The target was a HicB family antitoxin of a type II toxin-antitoxin system, from the Terrabacteria group. Its site combined a helix face, neighboring strands and loops, with nonpolar side chains bordered by charged ones.

Target sequence: MTRNKDLSYYLSLPYTIELIPDEDGFWFAQIPLLRGCMTQGASRAEALEMLDDAKRLWLESALARGIPIPEPAVARSAR

The starting binder, a helical minibinder of 84 residues: SKLNQLFIKVMGLLSKAKKALNMAEAGEDPKEVKSRLKENEKTHKELAAAVEKVEDEEVKGILKHLLASIKRYFGETKEALRRN

Predicted complex (target, then binder):
Amino acid sequence: MTRNKDLSYYLSLPYTIELIPDEDGFWFAQIPLLRGCMTQGASRAEALEMLDDAKRLWLESALARGIPIPEPAVARSAR
Amino acid sequence: SKLNQLFIKVMGLLSKAKKALNMAEAGEDPKEVKSRLKENEKTHKELAAAVEKVEDEEVKGILKHLLASIKRYFGETKEALRRN
């Protein structure tokens, strides 16, 4: 039996985050496993805050549209 | 890439829309909130036009969903402004 995987489920998963400085002094933040889940900010903290928003909306969109959501390998092992 | 830049711009607009809503709900500087809302609505129209040109239908759908979520923040911001 598989429970319906909802937004709360995916928000709890340990997705890897990349935080990369660019040449102009801004910070690029992304979740590589979630294609297009990316943002940038003037500081590391700002970029990470915006990435939290990006993650939530990306997952909401994928759930609403029935797009498969990749899970991090750690989550599969923890099952 | 052009697609990565589009996602970044859409997420940037989301951040701006949430900021304006938070300001409106707190009753802060309603003239500034209205100015931000007007700028954000203009940017939304420009991004929506760009998203319509995306060829990948799954990606286009994700971007359109994000833009629809942003448009809901505009409505909530307007409602919050009426209370102040």
């Amino acid at each position: 039996m598989t429970r319906n995987k909802d937004l709360s489920y995916y928000l709890s998963l340990p997705y890897t985050i990349e935080l990369i400085p660019d040449e102009d002094g801004f910070w690029f933040a992304q979740i590589p496993l979630l294609r297009g889940c990316m943002t940038q900010g003037a500081s590391r903290a700002e970029a990470l805050e915006m990435l939290d928003d990006a993650k939530r909306l990306w997952l909401e969109s994928a759930l609403a549209r029935g797009i498969p959501i990749p899970e991090p390998a750690v989550a599969r092992s923890a099952r | 890439s052009k697609l990565n830049q589009l996602f970044i711009k859409v997420m940037g607009l989301l951040s701006k829309a949430k900021k304006a809503l938070n300001m409106a709900e707190a009753g802060e500087d309603p003239k500034e909130v209205k100015s931000r809302l007007k700028e954000n609505e203009k940017t939304h129209k420009e991004l929506a036009a760009a998203v319509e040109k995306v060829e990948d239908e799954e990606v286009k759908g994700i971007l359109k969903h994000l833009l629809a979520s942003i448009k809901r923040y505009f409505g909530e911001t307007k409602e919050a402004l009426r209370r102040n």

All structures and outcomes here were computed, and remain plausible predictions untested by experiment.

The first step, S69T in the binder's third helix, left predicted binding about the same. Serine and threonine both rested against target L57, and although binder I62 gained contact with target S61, the starting design remained the running best.

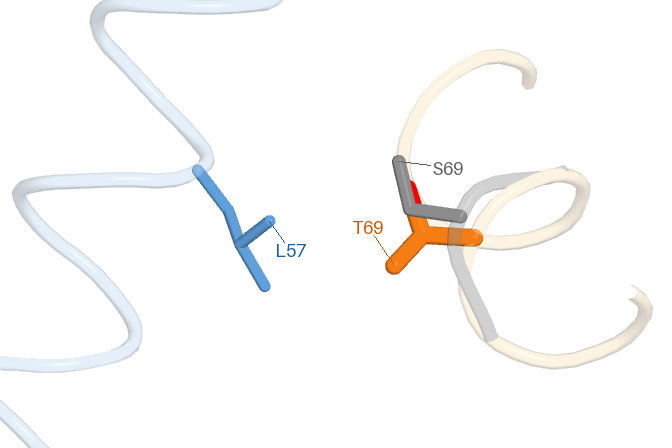
S69T beside target L57, with the old side chain gray, the new one orange and target residues blue. Each close-up shows one of several predicted models, with close polar atoms joined by dashes; the text counts only contacts that most of the models share.

Swapping N4L, K18A and D56L together weakened predicted binding. In the first helix, N4 had touched target M38 and K18 had formed a salt bridge with target D53, while loop residue D56 had paired with target R35. The variant could not be placed reliably. Removing two charge pairs was a plausible cause, though the swaps were not separated.

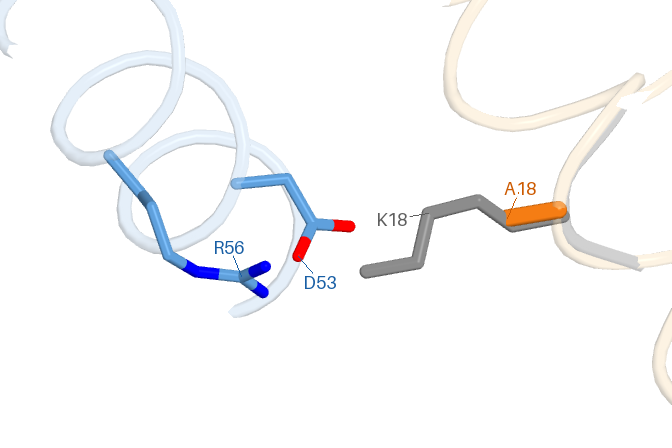
K18A laid onto the earlier pose, with target D53 and R56.

L66W, in the third helix, was neither favored nor disfavored by the calculation. Leucine had lain against target L57, whereas tryptophan reached target W58 and S61. Binder contacts with target R35, I67 and E60 were lost, perhaps offsetting the new packing, and the swap was dropped.

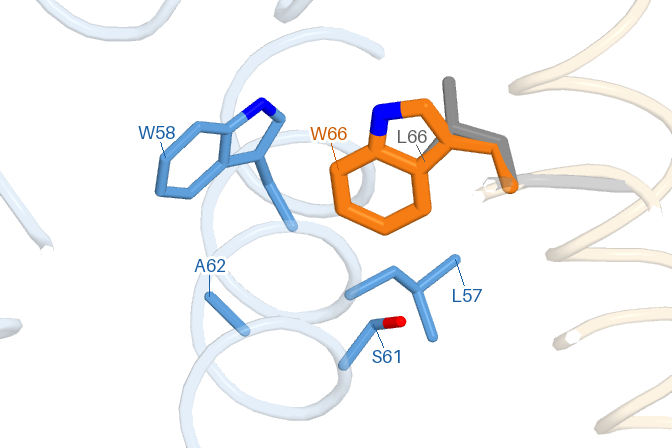
L66W with target L57, W58, S61 and A62, the old binder laid onto the new pose.

S69I made predicted binding much stronger and entered the running best. Isoleucine only grazed target L57, so the benefit probably lay elsewhere. Binder F7 gained target C37 and W58, and binder I8 gained target T39, while binder L14 and H65 lost target L57 and E60, respectively. The larger nonpolar side chain may have changed how the helices settled.

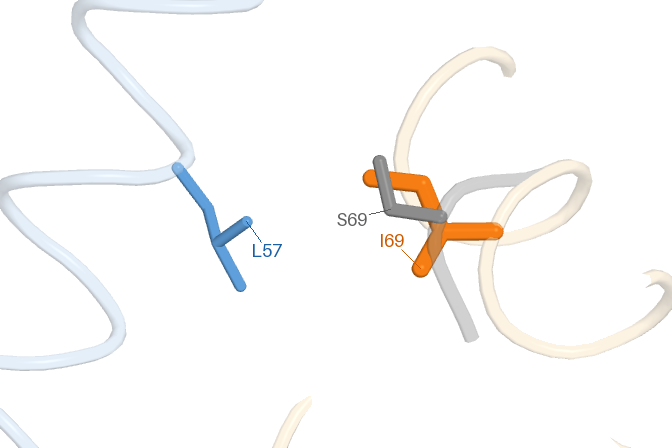
S69I beside target L57.

With K2R, N4E and V59A, the binder was far less likely to bind, by the model. K2 had lacked a steady partner, N4 had touched target M38, and third-helix V59 had leaned on target R35. No dependable pose emerged. A charge beside methionine or reduced packing on arginine could have been responsible.

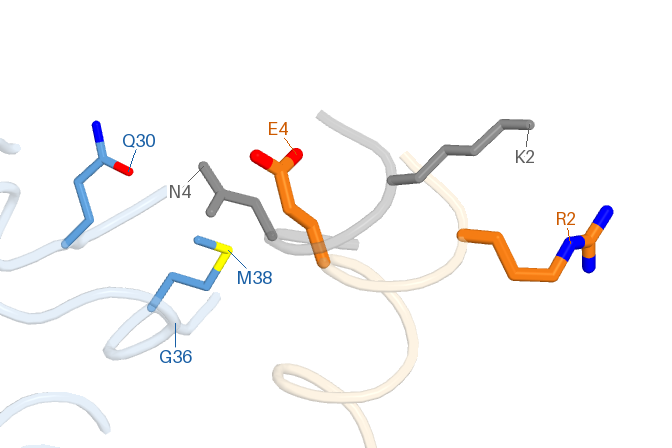
N4E and K2R with target Q30, G36 and M38.

The calculation strongly disfavored L3E. This first-helix leucine had covered target loop residue G36, and with glutamate the binder's placement became uncertain. Glycine exposes mostly backbone, offering little to compensate a carboxylate for leaving water.

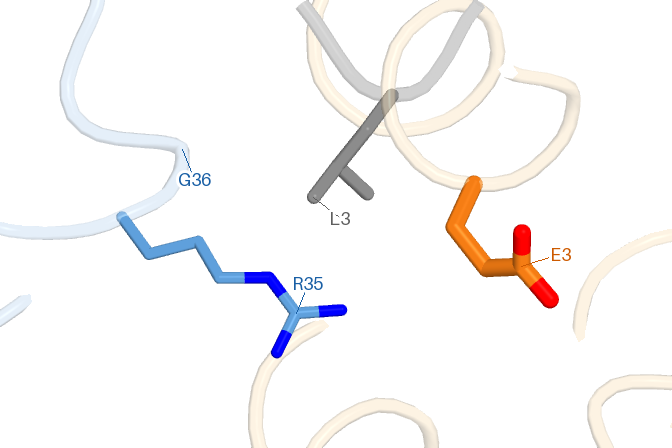
L3E near target R35 and G36.

Predicted binding was much weaker after L66A. Alanine still touched target L57, as binder I69 now did more firmly, but binder F7 lost target C37 and W58, and binder M11 lost target D53. Leucine's bulk may have helped position the first helix.

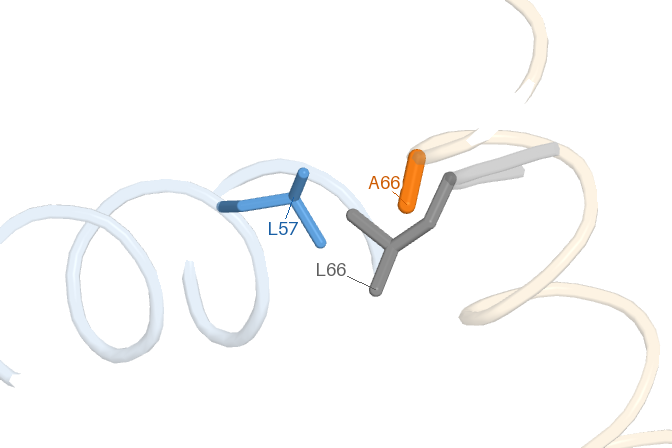
L66A beside target L57.

A80E made no appreciable difference to the prediction and was not kept. Neither side chain at this position, late in the third helix, held a steady target contact, which probably explained the tolerance for charge.

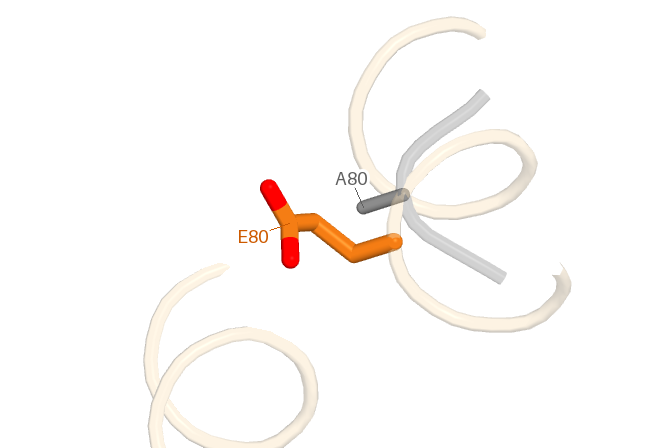
A80E, with no target residue close enough to draw.

L66F was heavily disfavored by the calculation. The ring kept target L57 and added W58, but binder F7 traded target C37 and W58 for M38, and binder M11 lost target T39. With I69 present, both shrinking and enlarging L66 thus disturbed F7, suggesting a need for a particular shape. Tryptophan had been tolerated alongside S69, before those F7 contacts formed.

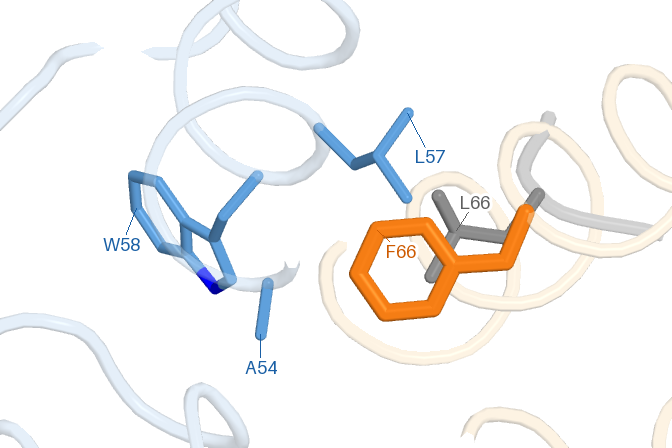
L66F with target A54, L57 and W58.

F7E left the design far less likely to bind, by the model. Phenylalanine had nestled against target G36, C37 and W58, and the variant had no reliable pose. Glutamate presumably removed aromatic packing while placing a charge on a largely nonpolar patch.

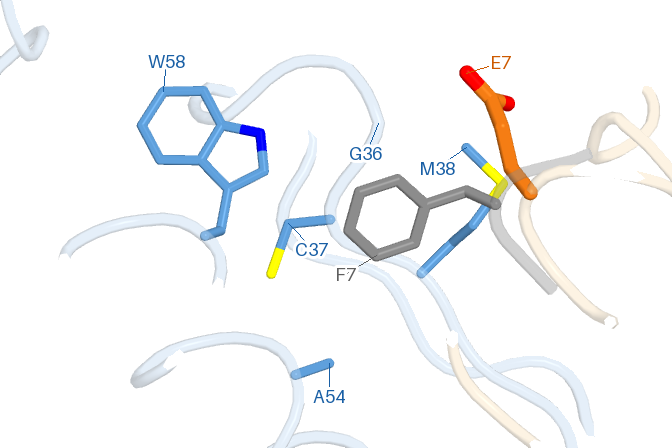
F7E with target G36, C37, M38, A54 and W58.

L3K sharply weakened predicted binding. Lysine gave up leucine's contact with target G36 and found no lasting replacement. Since both charges had fared badly here, nonpolar coverage of the loop seemed to matter in this pose.

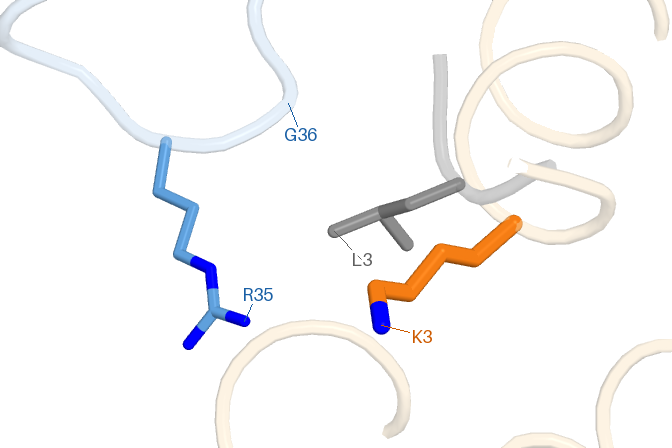
L3K near target R35 and G36.

The loop swap D56W was disfavored by the calculation. Tryptophan lay against target R35 in place of aspartate's salt bridge, and binder E58 also lost its bridge to that arginine. Ring packing apparently could not replace two charge pairs.

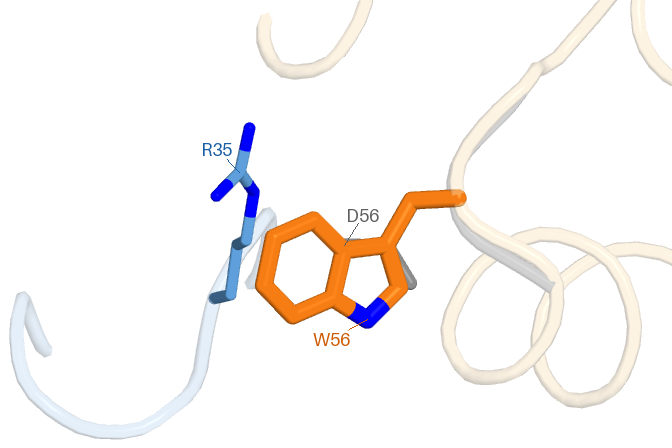
D56W beside target R35.

I62A gave far weaker predicted binding. From the third helix, isoleucine had spanned target W58, S61 and I67. Alanine was probably too short to fill that space, and the model could not settle on a pose.

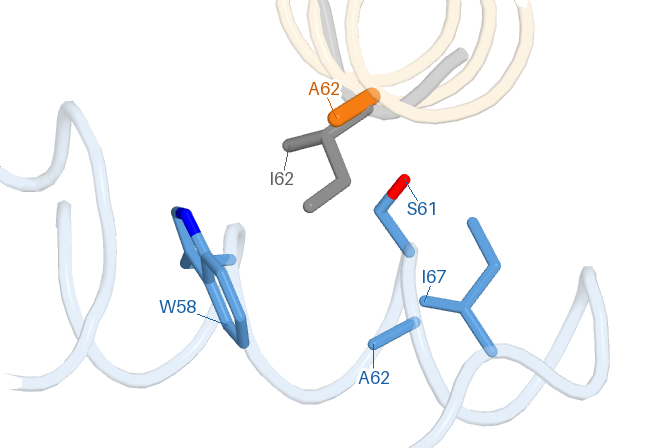
I62A with target W58, S61, A62 and I67.

The calculation favored G61A, which joined S69I in the running best. Glycine's backbone hydrogen bond to target R65 gave way to light contacts with target S61, R65 and I67, and binder H65 gained packing against R65. Alanine's greater preference for helices may also have steadied the third helix.

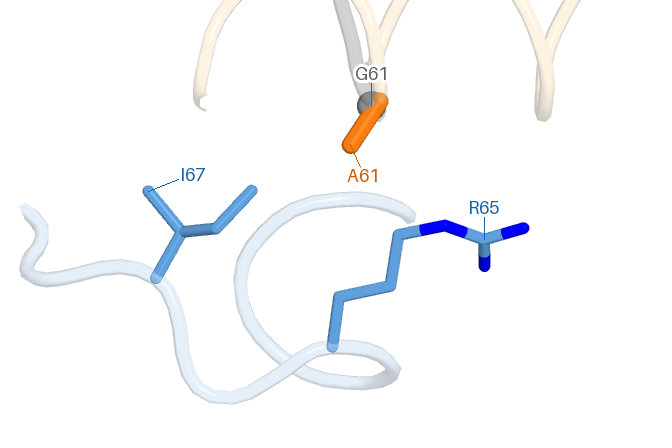
G61A near target R65 and I67.

Together, V59G, H65W and I69T strengthened predicted binding, and all were carried forward. Glycine only brushed target R35, where valine had packed. Histidine had hydrogen-bonded to target S61 and touched R65, while tryptophan spread over target R65 and I67. Threonine exchanged isoleucine's glancing contact with target L57 for packing and a hydrogen bond at target S61.

The pose also shifted. Binder F7 moved from target C37 and W58 to M38, binder M11 reached target W58, binder K18 reached target L57, and binder L3 left target G36. The broad ring and new hydroxyl may have complemented each other, but no single swap could be credited.

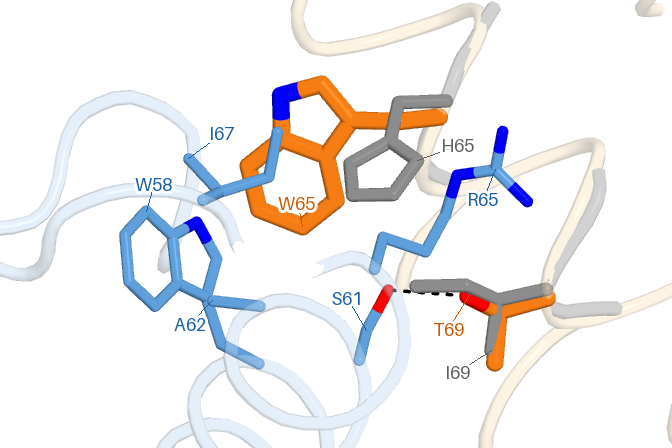
H65W and I69T with target W58, S61, A62, R65 and I67, the old binder laid onto the new pose.

R72D made the design more likely to bind, by the model, and was kept. The third-helix arginine had only skimmed target A64, whereas aspartate formed a salt bridge with target R65. Reversing the charge plausibly turned repulsion into attraction.

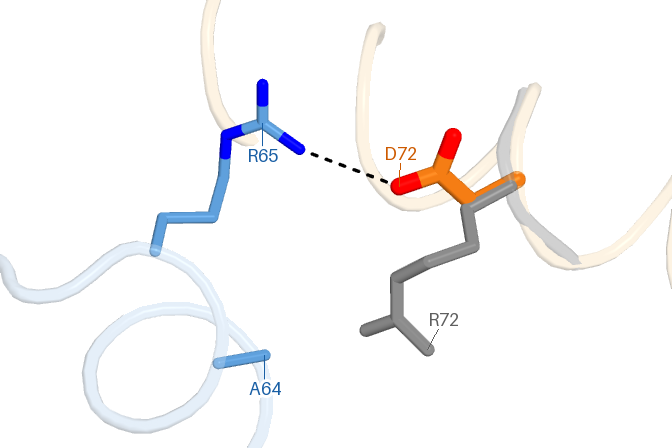
R72D near target A64 and R65.

That variant was the overall best, with much stronger predicted binding than the start, from which it differed by V59G, G61A, H65W, S69T and R72D.

Its sequence: SKLNQLFIKVMGLLSKAKKALNMAEAGEDPKEVKSRLKENEKTHKELAAAVEKVEDEEGKAILKWLLATIKDYFGETKEALRRN

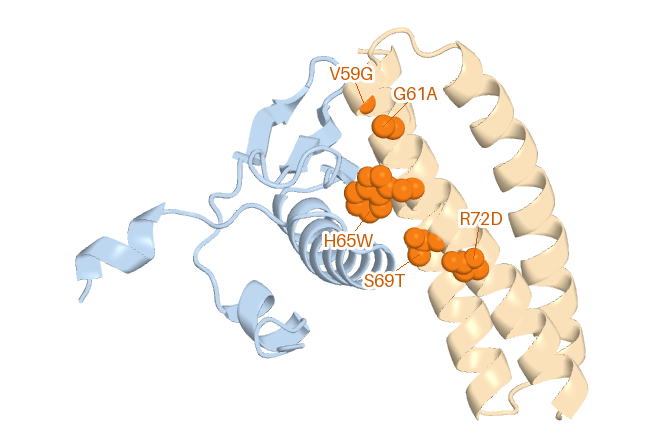
The whole final complex, target pale blue and binder pale orange, with side chains that differ from the start as orange spheres.

The predictions favored a nonpolar center with polar partners around it. In the confidently modelled final interface, the first helix supplied aromatic F7 against target G36 and M38, branched I8 across the target strands, and M11 and L14 against target A54, W58 and L57. The third helix supplied bulky aliphatic I62, now beside target R35, and a broad ring at 65 reaching from target W58 to I67. Alanine was preferred to glycine at binder position 61. Position 69 depended on context: isoleucine was favored as a lone swap, and hydrogen-bonding threonine only in combination with G59 and W65.

Around the rim, the predictions favored acids facing the target's arginines, with binder D56 and E58 at R35 and binder D72 at R65. Binder S15 and K18 met target D53 and E60, respectively. The changes to avoid, in the backgrounds tried, were charge at binder position 3, an acid at 7, loss of the acid at 56, shortening of I62, and alanine or phenylalanine in place of L66.